# An antibody against a Thermodesulfobium heavy metal transport protein

The surface we followed was a helix and its neighbouring loops on a small heavy metal transport/detoxification protein from Thermodesulfobium. An antibody Fv covered this patch, which mixed charged side chains with greasy ones.

The target sequence was: MKVYVSGMTCMHCKMTVERLFSQIDGVEKVEVDLTTGIVNVKSSKNISKEVLEKSLEDTAYKVEKVEY

The starting antibody was: VH: QVQLVQSGAEVKKPGASVKVSCKASGYNFRVYFMNWVRQAPGQGLEWMGLIDPLTGKPNYAQKLQGRVTMTTDTSTSTAYMELRSLRSDDTAVYYCARGLQFETLSYWGQGTLVTVSS VL: DIQMTQSPSSLSASVGDRVTITCKASQNIYSYLGWYQQKPGKAPKRLIYSASILASGVPSRFSGSGSGTEFTLTISNLQPEDFATYYCQQTDSYPTTFGQGTKLEIK

All structures and binding outcomes here were predicted by a model, and none was measured in an experiment. Numbering runs sequentially along each chain. HC and LC mark the antibody's heavy and light chains, and residues without a prefix belong to the target.

At the outset, HC D52 formed a salt bridge with R19 on the helix, with HC F33 and HC L54 alongside. In a nearby loop, D58 paired with HC R98 and LC R46. Each round mutated the best design so far, which we call the parent, and was judged against it.

## Round 1

We began in CDR-H1 with HC N28R and HC V31T, and the predicted effect was positive. The asparagine had only grazed Q23, whereas the longer arginine lay against it and hydrogen-bonded to its backbone. Threonine, similar in shape to valine, kept the contact with Q23 and the backbone hydrogen bond to R19. Arginine's reach was the plausible gain, though untested alone. Both mutations were carried forward.

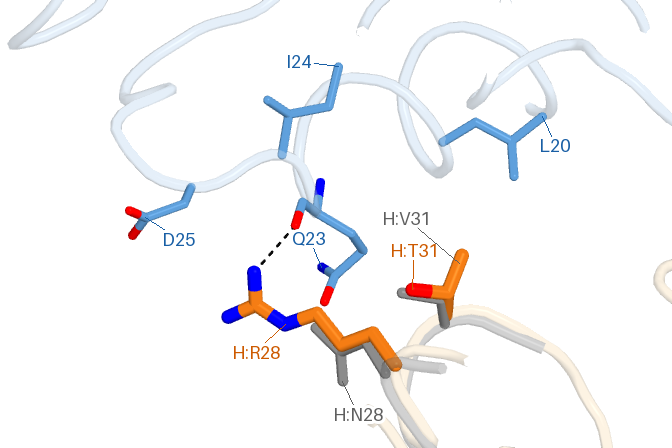
HC N28R and HC V31T near L20, Q23, I24 and D25, with old side chains gray, new ones orange and target residues blue. Throughout, dashed lines are the polar contacts of just the one model drawn; the discussion ignores those that don't recur across predictions.

## Round 2

With HC R28N and LC Y32F, the design became less likely to bind, by the model. In the parent, HC R28 had held Q23, while LC Y32 in CDR-L1 had rested against H12 and hydrogen-bonded to it. Both mutations removed hydrogen-bonding groups, but the variant could not be placed reliably, leaving the cause open. The parent stayed.

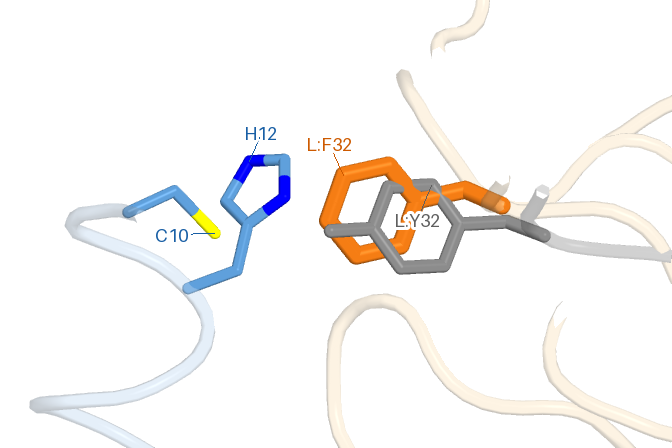
LC Y32F beside C10 and H12.

## Round 3

Next came HC R30T and HC T55N, which made binding more likely in the model. Threonine in CDR-H1 kept the arginine's backbone hydrogen bond to R19 and added hydrogen bonds to Q23, and neighbouring HC T31 gained a backbone bond to Q23 too. A short hydroxyl side chain may suit that glutamine's amide. HC position 55 made no lasting contact either way. Both mutations were kept.

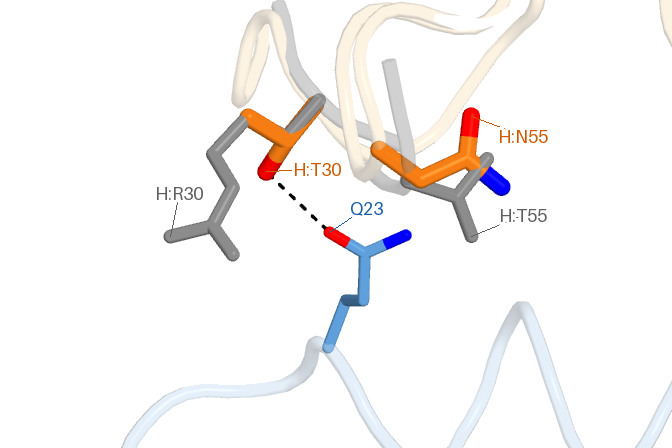
HC R30T and HC T55N, with target Q23.

## Round 4

In CDR-H3, HC L100A and HC Q101L had a positive predicted effect. Alanine gave up the leucine's contacts with R19 and L20, only brushing the latter. Next door, where glutamine had hardly reached T16, leucine settled against M15 and made a backbone hydrogen bond to T16.

HC F102 also gained M15, and LC Y32 lay against C10 and H12, although HC Y32 lost its hold on L20. Shifting hydrophobic bulk toward the methionine probably helped. The pair entered the parent.

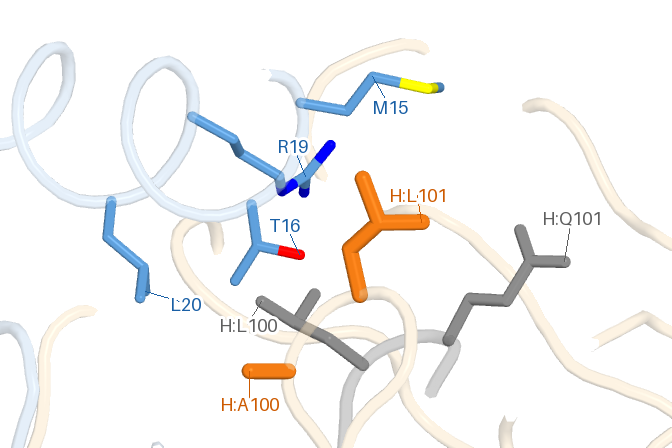
HC L100A and HC Q101L along M15, T16, R19 and L20.

## Round 5

HC T31V with LC Y32F left predicted binding about unchanged. Valine reproduced the threonine's contacts with R19 and Q23, though HC R28 no longer lay against Q23. Phenylalanine stayed against C10 and H12 but lacked the tyrosine's hydrogen bond to Y61. Neither hydroxyl seemed essential, which hinted that HC R28N had been the trouble in round 2. We retained the parent.

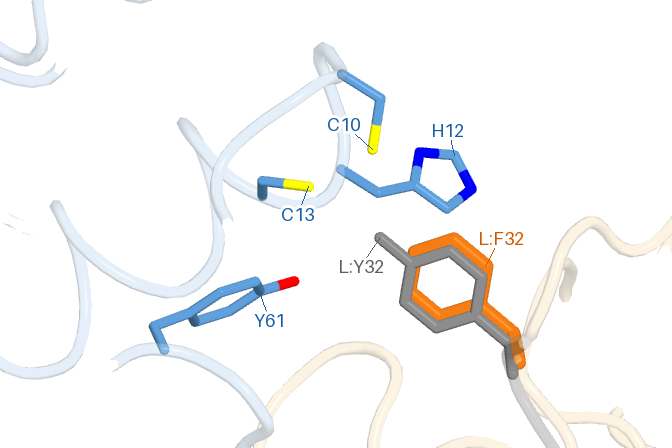
LC Y32F among C10, H12, C13 and Y61.

## Round 6

For HC D52W and LC D92Y, the predicted effect was strongly negative. The HC aspartate in CDR-H2 had paired with R19, and the LC aspartate in CDR-L3 had hydrogen-bonded to H12. No trustworthy complex emerged. Bulky neutral rings could have broken the charge pairing or crowded either site, and neither was adopted.

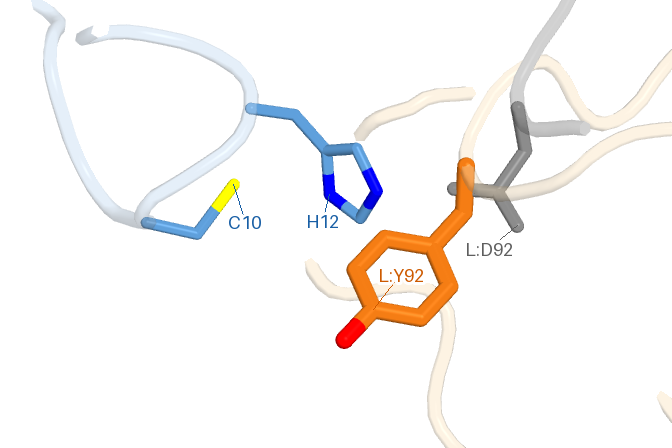
LC D92Y near C10 and H12.

## Round 7

The model judged HC L54N with HC R98H far less likely to bind. Leucine had leaned on R19 and Q23, and asparagine scarcely met either. Histidine, shorter than arginine and mostly neutral, lost the salt bridge to D58. HC A100 moved against L20, but weakening both the helix and loop contacts presumably outweighed that. The parent stood.

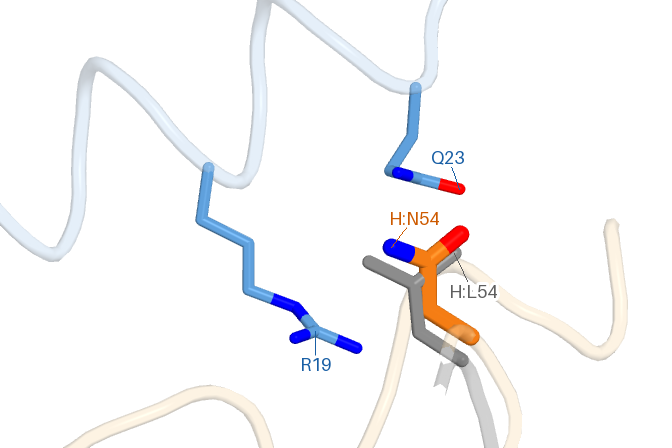
HC L54N beside R19 and Q23.

## Round 8

Pairing LC S31R with LC Y32F gave a design more likely to bind, by the model. Phenylalanine again covered C10 and H12 without the bond to Y61, and neither serine nor arginine touched the target consistently. The contacts did not explain the gain. Since LC Y32F had been part of a neutral pair in round 5, the arginine may have contributed indirectly. Both were carried forward.

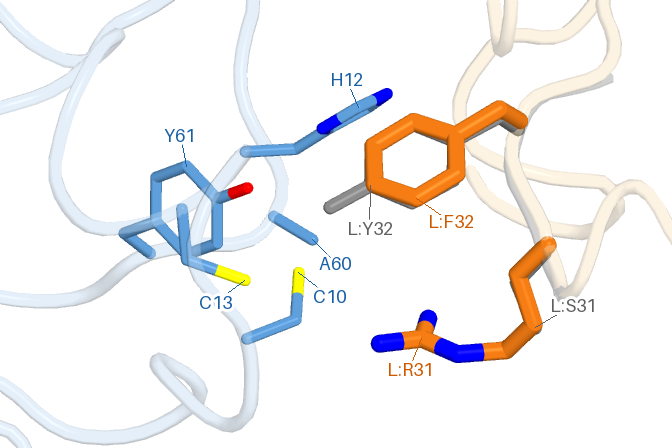
LC S31R and LC Y32F near C10, H12, A60 and Y61.

## Round 9

HC R28Y and HC T31L brought a large negative predicted effect. Tyrosine only skimmed Q23, losing the arginine's hydrogen bond. Leucine touched L20 and Q23 but lost the backbone bond to R19. Farther away, LC R46 and LC Y49 let go of D58, despite new heavy-chain contacts. The bulkier CDR-H1 may have shifted the whole antibody, and we discarded the pair.

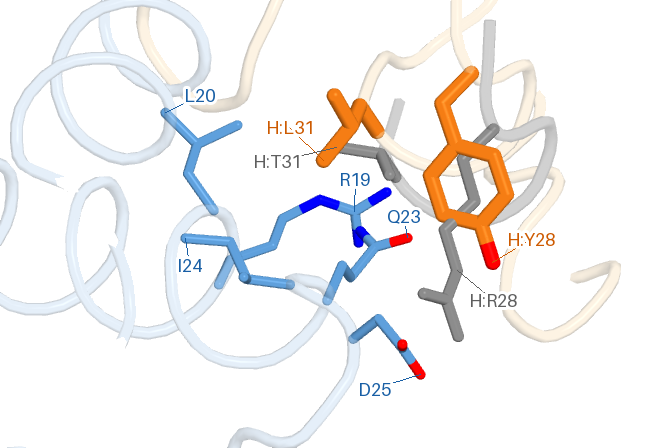
HC R28Y and HC T31L near R19, L20, Q23 and D25.

## Round 10

After HC Y32W and LC F32L, binding was much less likely in the model. Tryptophan pressed against L20, E57 and D58, which tyrosine had merely brushed, while leucine kept H12 but lost C10. HC L54 also left R19, and LC Y49 lost its bond to the E57 backbone. The larger ring may have gained contact at its neighbours' expense. The parent remained.

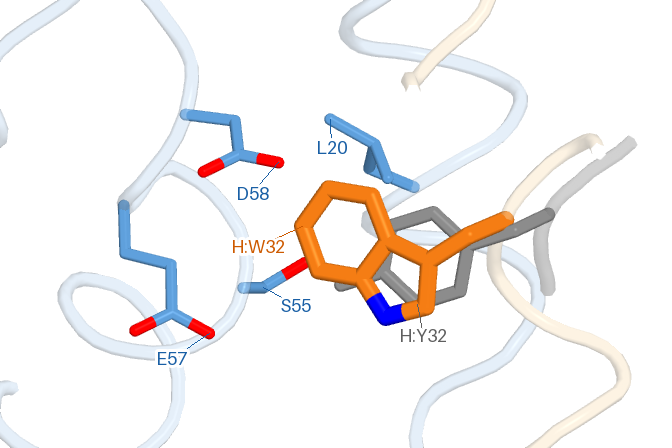
HC Y32W among L20, S55, E57 and D58.

## Round 11

Combining HC R28N with HC F102K proved strongly negative in the prediction. The arginine had held Q23, and the phenylalanine in CDR-H3 had covered H12 and M15. Lysine offered charge in place of that flat, greasy ring. With no dependable structure, and HC R28N already suspect, the loss could not be apportioned. Neither mutation was kept.

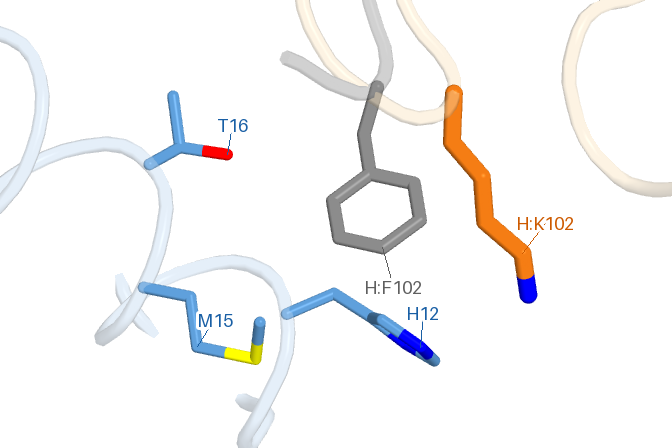
HC F102K near H12, M15 and T16.

## Round 12

HC R98N and HC F102T also left the antibody far less likely to bind, by the model. The complex was too uncertain to read. Chemically, asparagine could not replace the salt bridge to D58, and threonine was probably too small to span H12 and M15. We stayed with the parent.

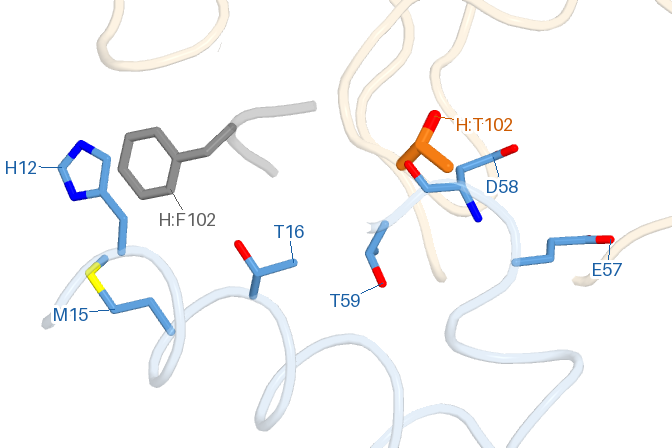
HC F102T laid onto the parent's pose, with H12, M15, T16 and D58.

## Round 13

The predicted effect of HC S106R and LC Y49M was sharply negative. Where serine had hydrogen-bonded to D58, arginine formed a salt bridge and reached the E57 backbone. However, LC R46 traded its own D58 salt bridge for a backbone hydrogen bond. At the LC framework position, tyrosine had bonded to the E57 backbone and covered D58 and T59, while methionine retained only T59. The new arginine may simply have displaced an existing partner. Both mutations were dropped.

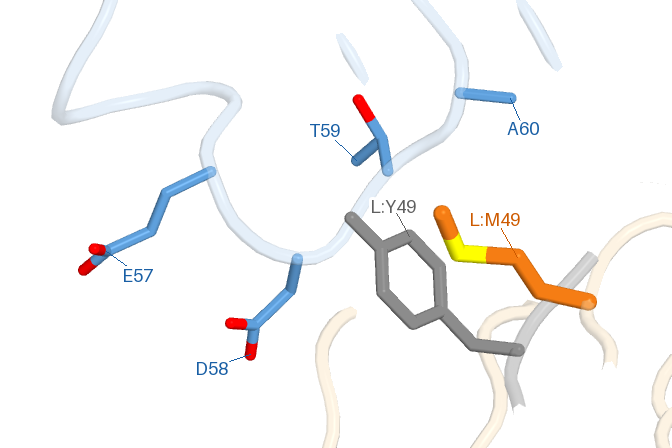
LC Y49M beside E57, D58, T59 and A60.

## Round 14

LC Y49Q with LC D92Q made modelled binding much less likely. The first glutamine bonded to the D58 backbone but lost the tyrosine's other contacts. The second kept the backbone bond to H12 and added another hydrogen bond there. Across the interface, HC T31 slipped from R19 and Q23. Together with round 13, this suggested that the loop favored the tyrosine ring. The parent was unchanged.

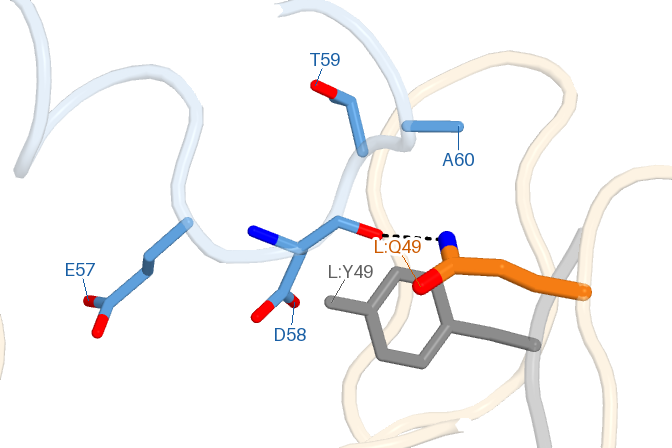
LC Y49Q along E57, D58, T59 and A60.

## Round 15

For HC F33S and HC F102D, the model returned a large negative effect. The phenylalanines had lain against R19 and against H12 and M15, respectively. Small polar replacements would be expected to leave those surfaces uncovered, though no reliable arrangement was found to confirm it. Neither was retained.

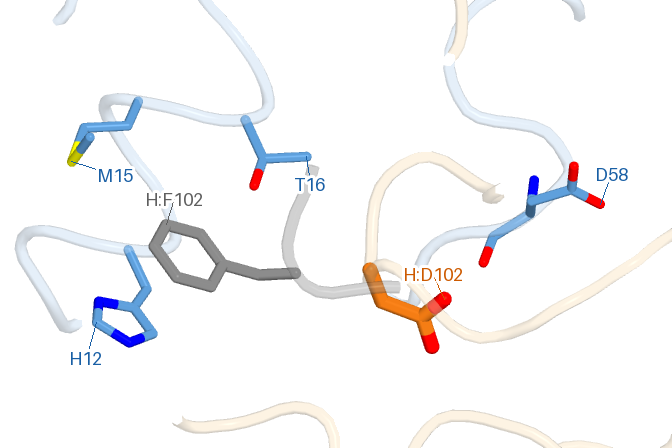
HC F102D superimposed on the parent's pose, near H12, M15, T16 and D58.

## Round 16

HC A100L and LC A55S yielded a design far less likely to bind, by the model. Leucine regained firm contact with L20, while LC position 55 had no consistent partner before or after. HC L54 lost R19 and Q23, and CDR-H1 rearranged its contacts with Q23. Extra bulk beside HC L101 may have pushed the helix out of place, although the serine was not tested separately. The parent was kept.

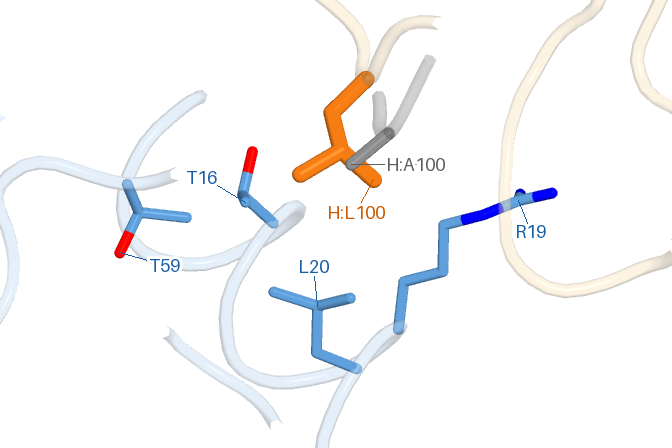
HC A100L near T16, R19, L20 and T59.

## Round 17

With HC T31E and HC F102Q, the predicted effect was heavily negative. Glutamate replaced a compact residue beside R19 and Q23, and glutamine removed the ring over H12 and M15. As with every polar replacement of HC F102, the model could not settle on a complex, though each had come with a second mutation. This pair was set aside.

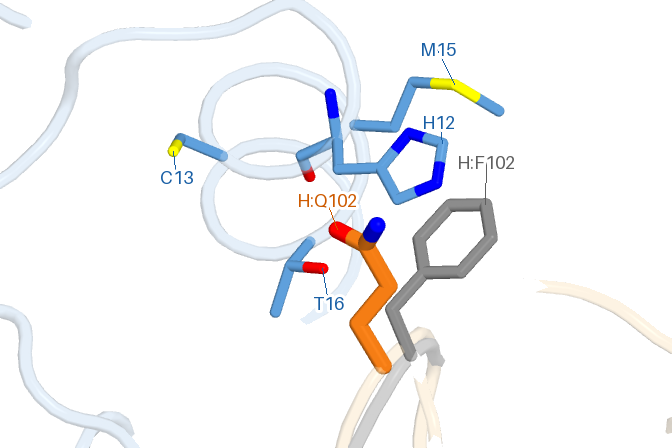
HC F102Q overlaid on the parent's pose, with H12, C13, M15 and T16.

## What the predictions favored

The best design came from round 8 and carried HC N28R, R30T, V31T, T55N, L100A and Q101L, plus LC S31R and Y32F. The model placed it confidently and judged it far more likely to bind than the start.

Its sequence was: VH: QVQLVQSGAEVKKPGASVKVSCKASGYRFTTYFMNWVRQAPGQGLEWMGLIDPLNGKPNYAQKLQGRVTMTTDTSTSTAYMELRSLRSDDTAVYYCARGALFETLSYWGQGTLVTVSS VL: DIQMTQSPSSLSASVGDRVTITCKASQNIYRFLGWYQQKPGKAPKRLIYSASILASGVPSRFSGSGSGTEFTLTISNLQPEDFATYYCQQTDSYPTTFGQGTKLEIK

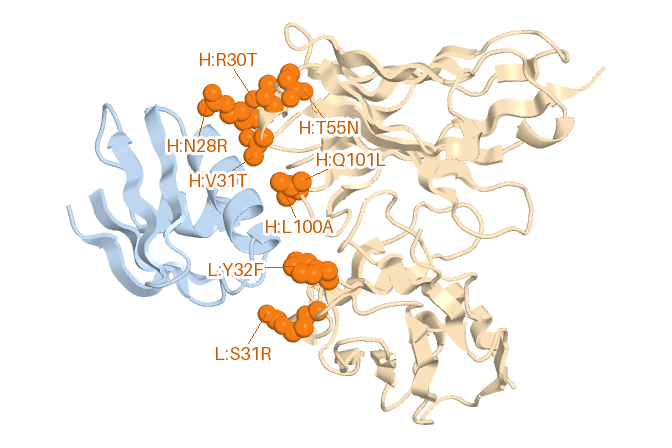
The final complex, with the target pale blue, the antibody pale orange and side chains that differ from the start as orange spheres.

Because mutations came in pairs, individual preferences remained inferences. On the helix, the predictions favored an acid at HC 52 for R19, flanked by hydrophobic HC F33 and HC L54. For Q23, they favored a long hydrogen-bond donor at HC 28 and compact residues at HC 30 and HC 31. Around C10, H12 and M15, they favored leucine at HC 101 and aromatic rings at HC 102 and LC 32, with little bulk at HC 100. The loop around D58 was best served by HC R98 and LC R46, a small hydroxyl at HC 106 and the ring of LC Y49.

The changes to avoid were polar replacements for the hydrophobic contacts, loss of the salt bridges, and larger side chains that won a local contact while established ones came apart.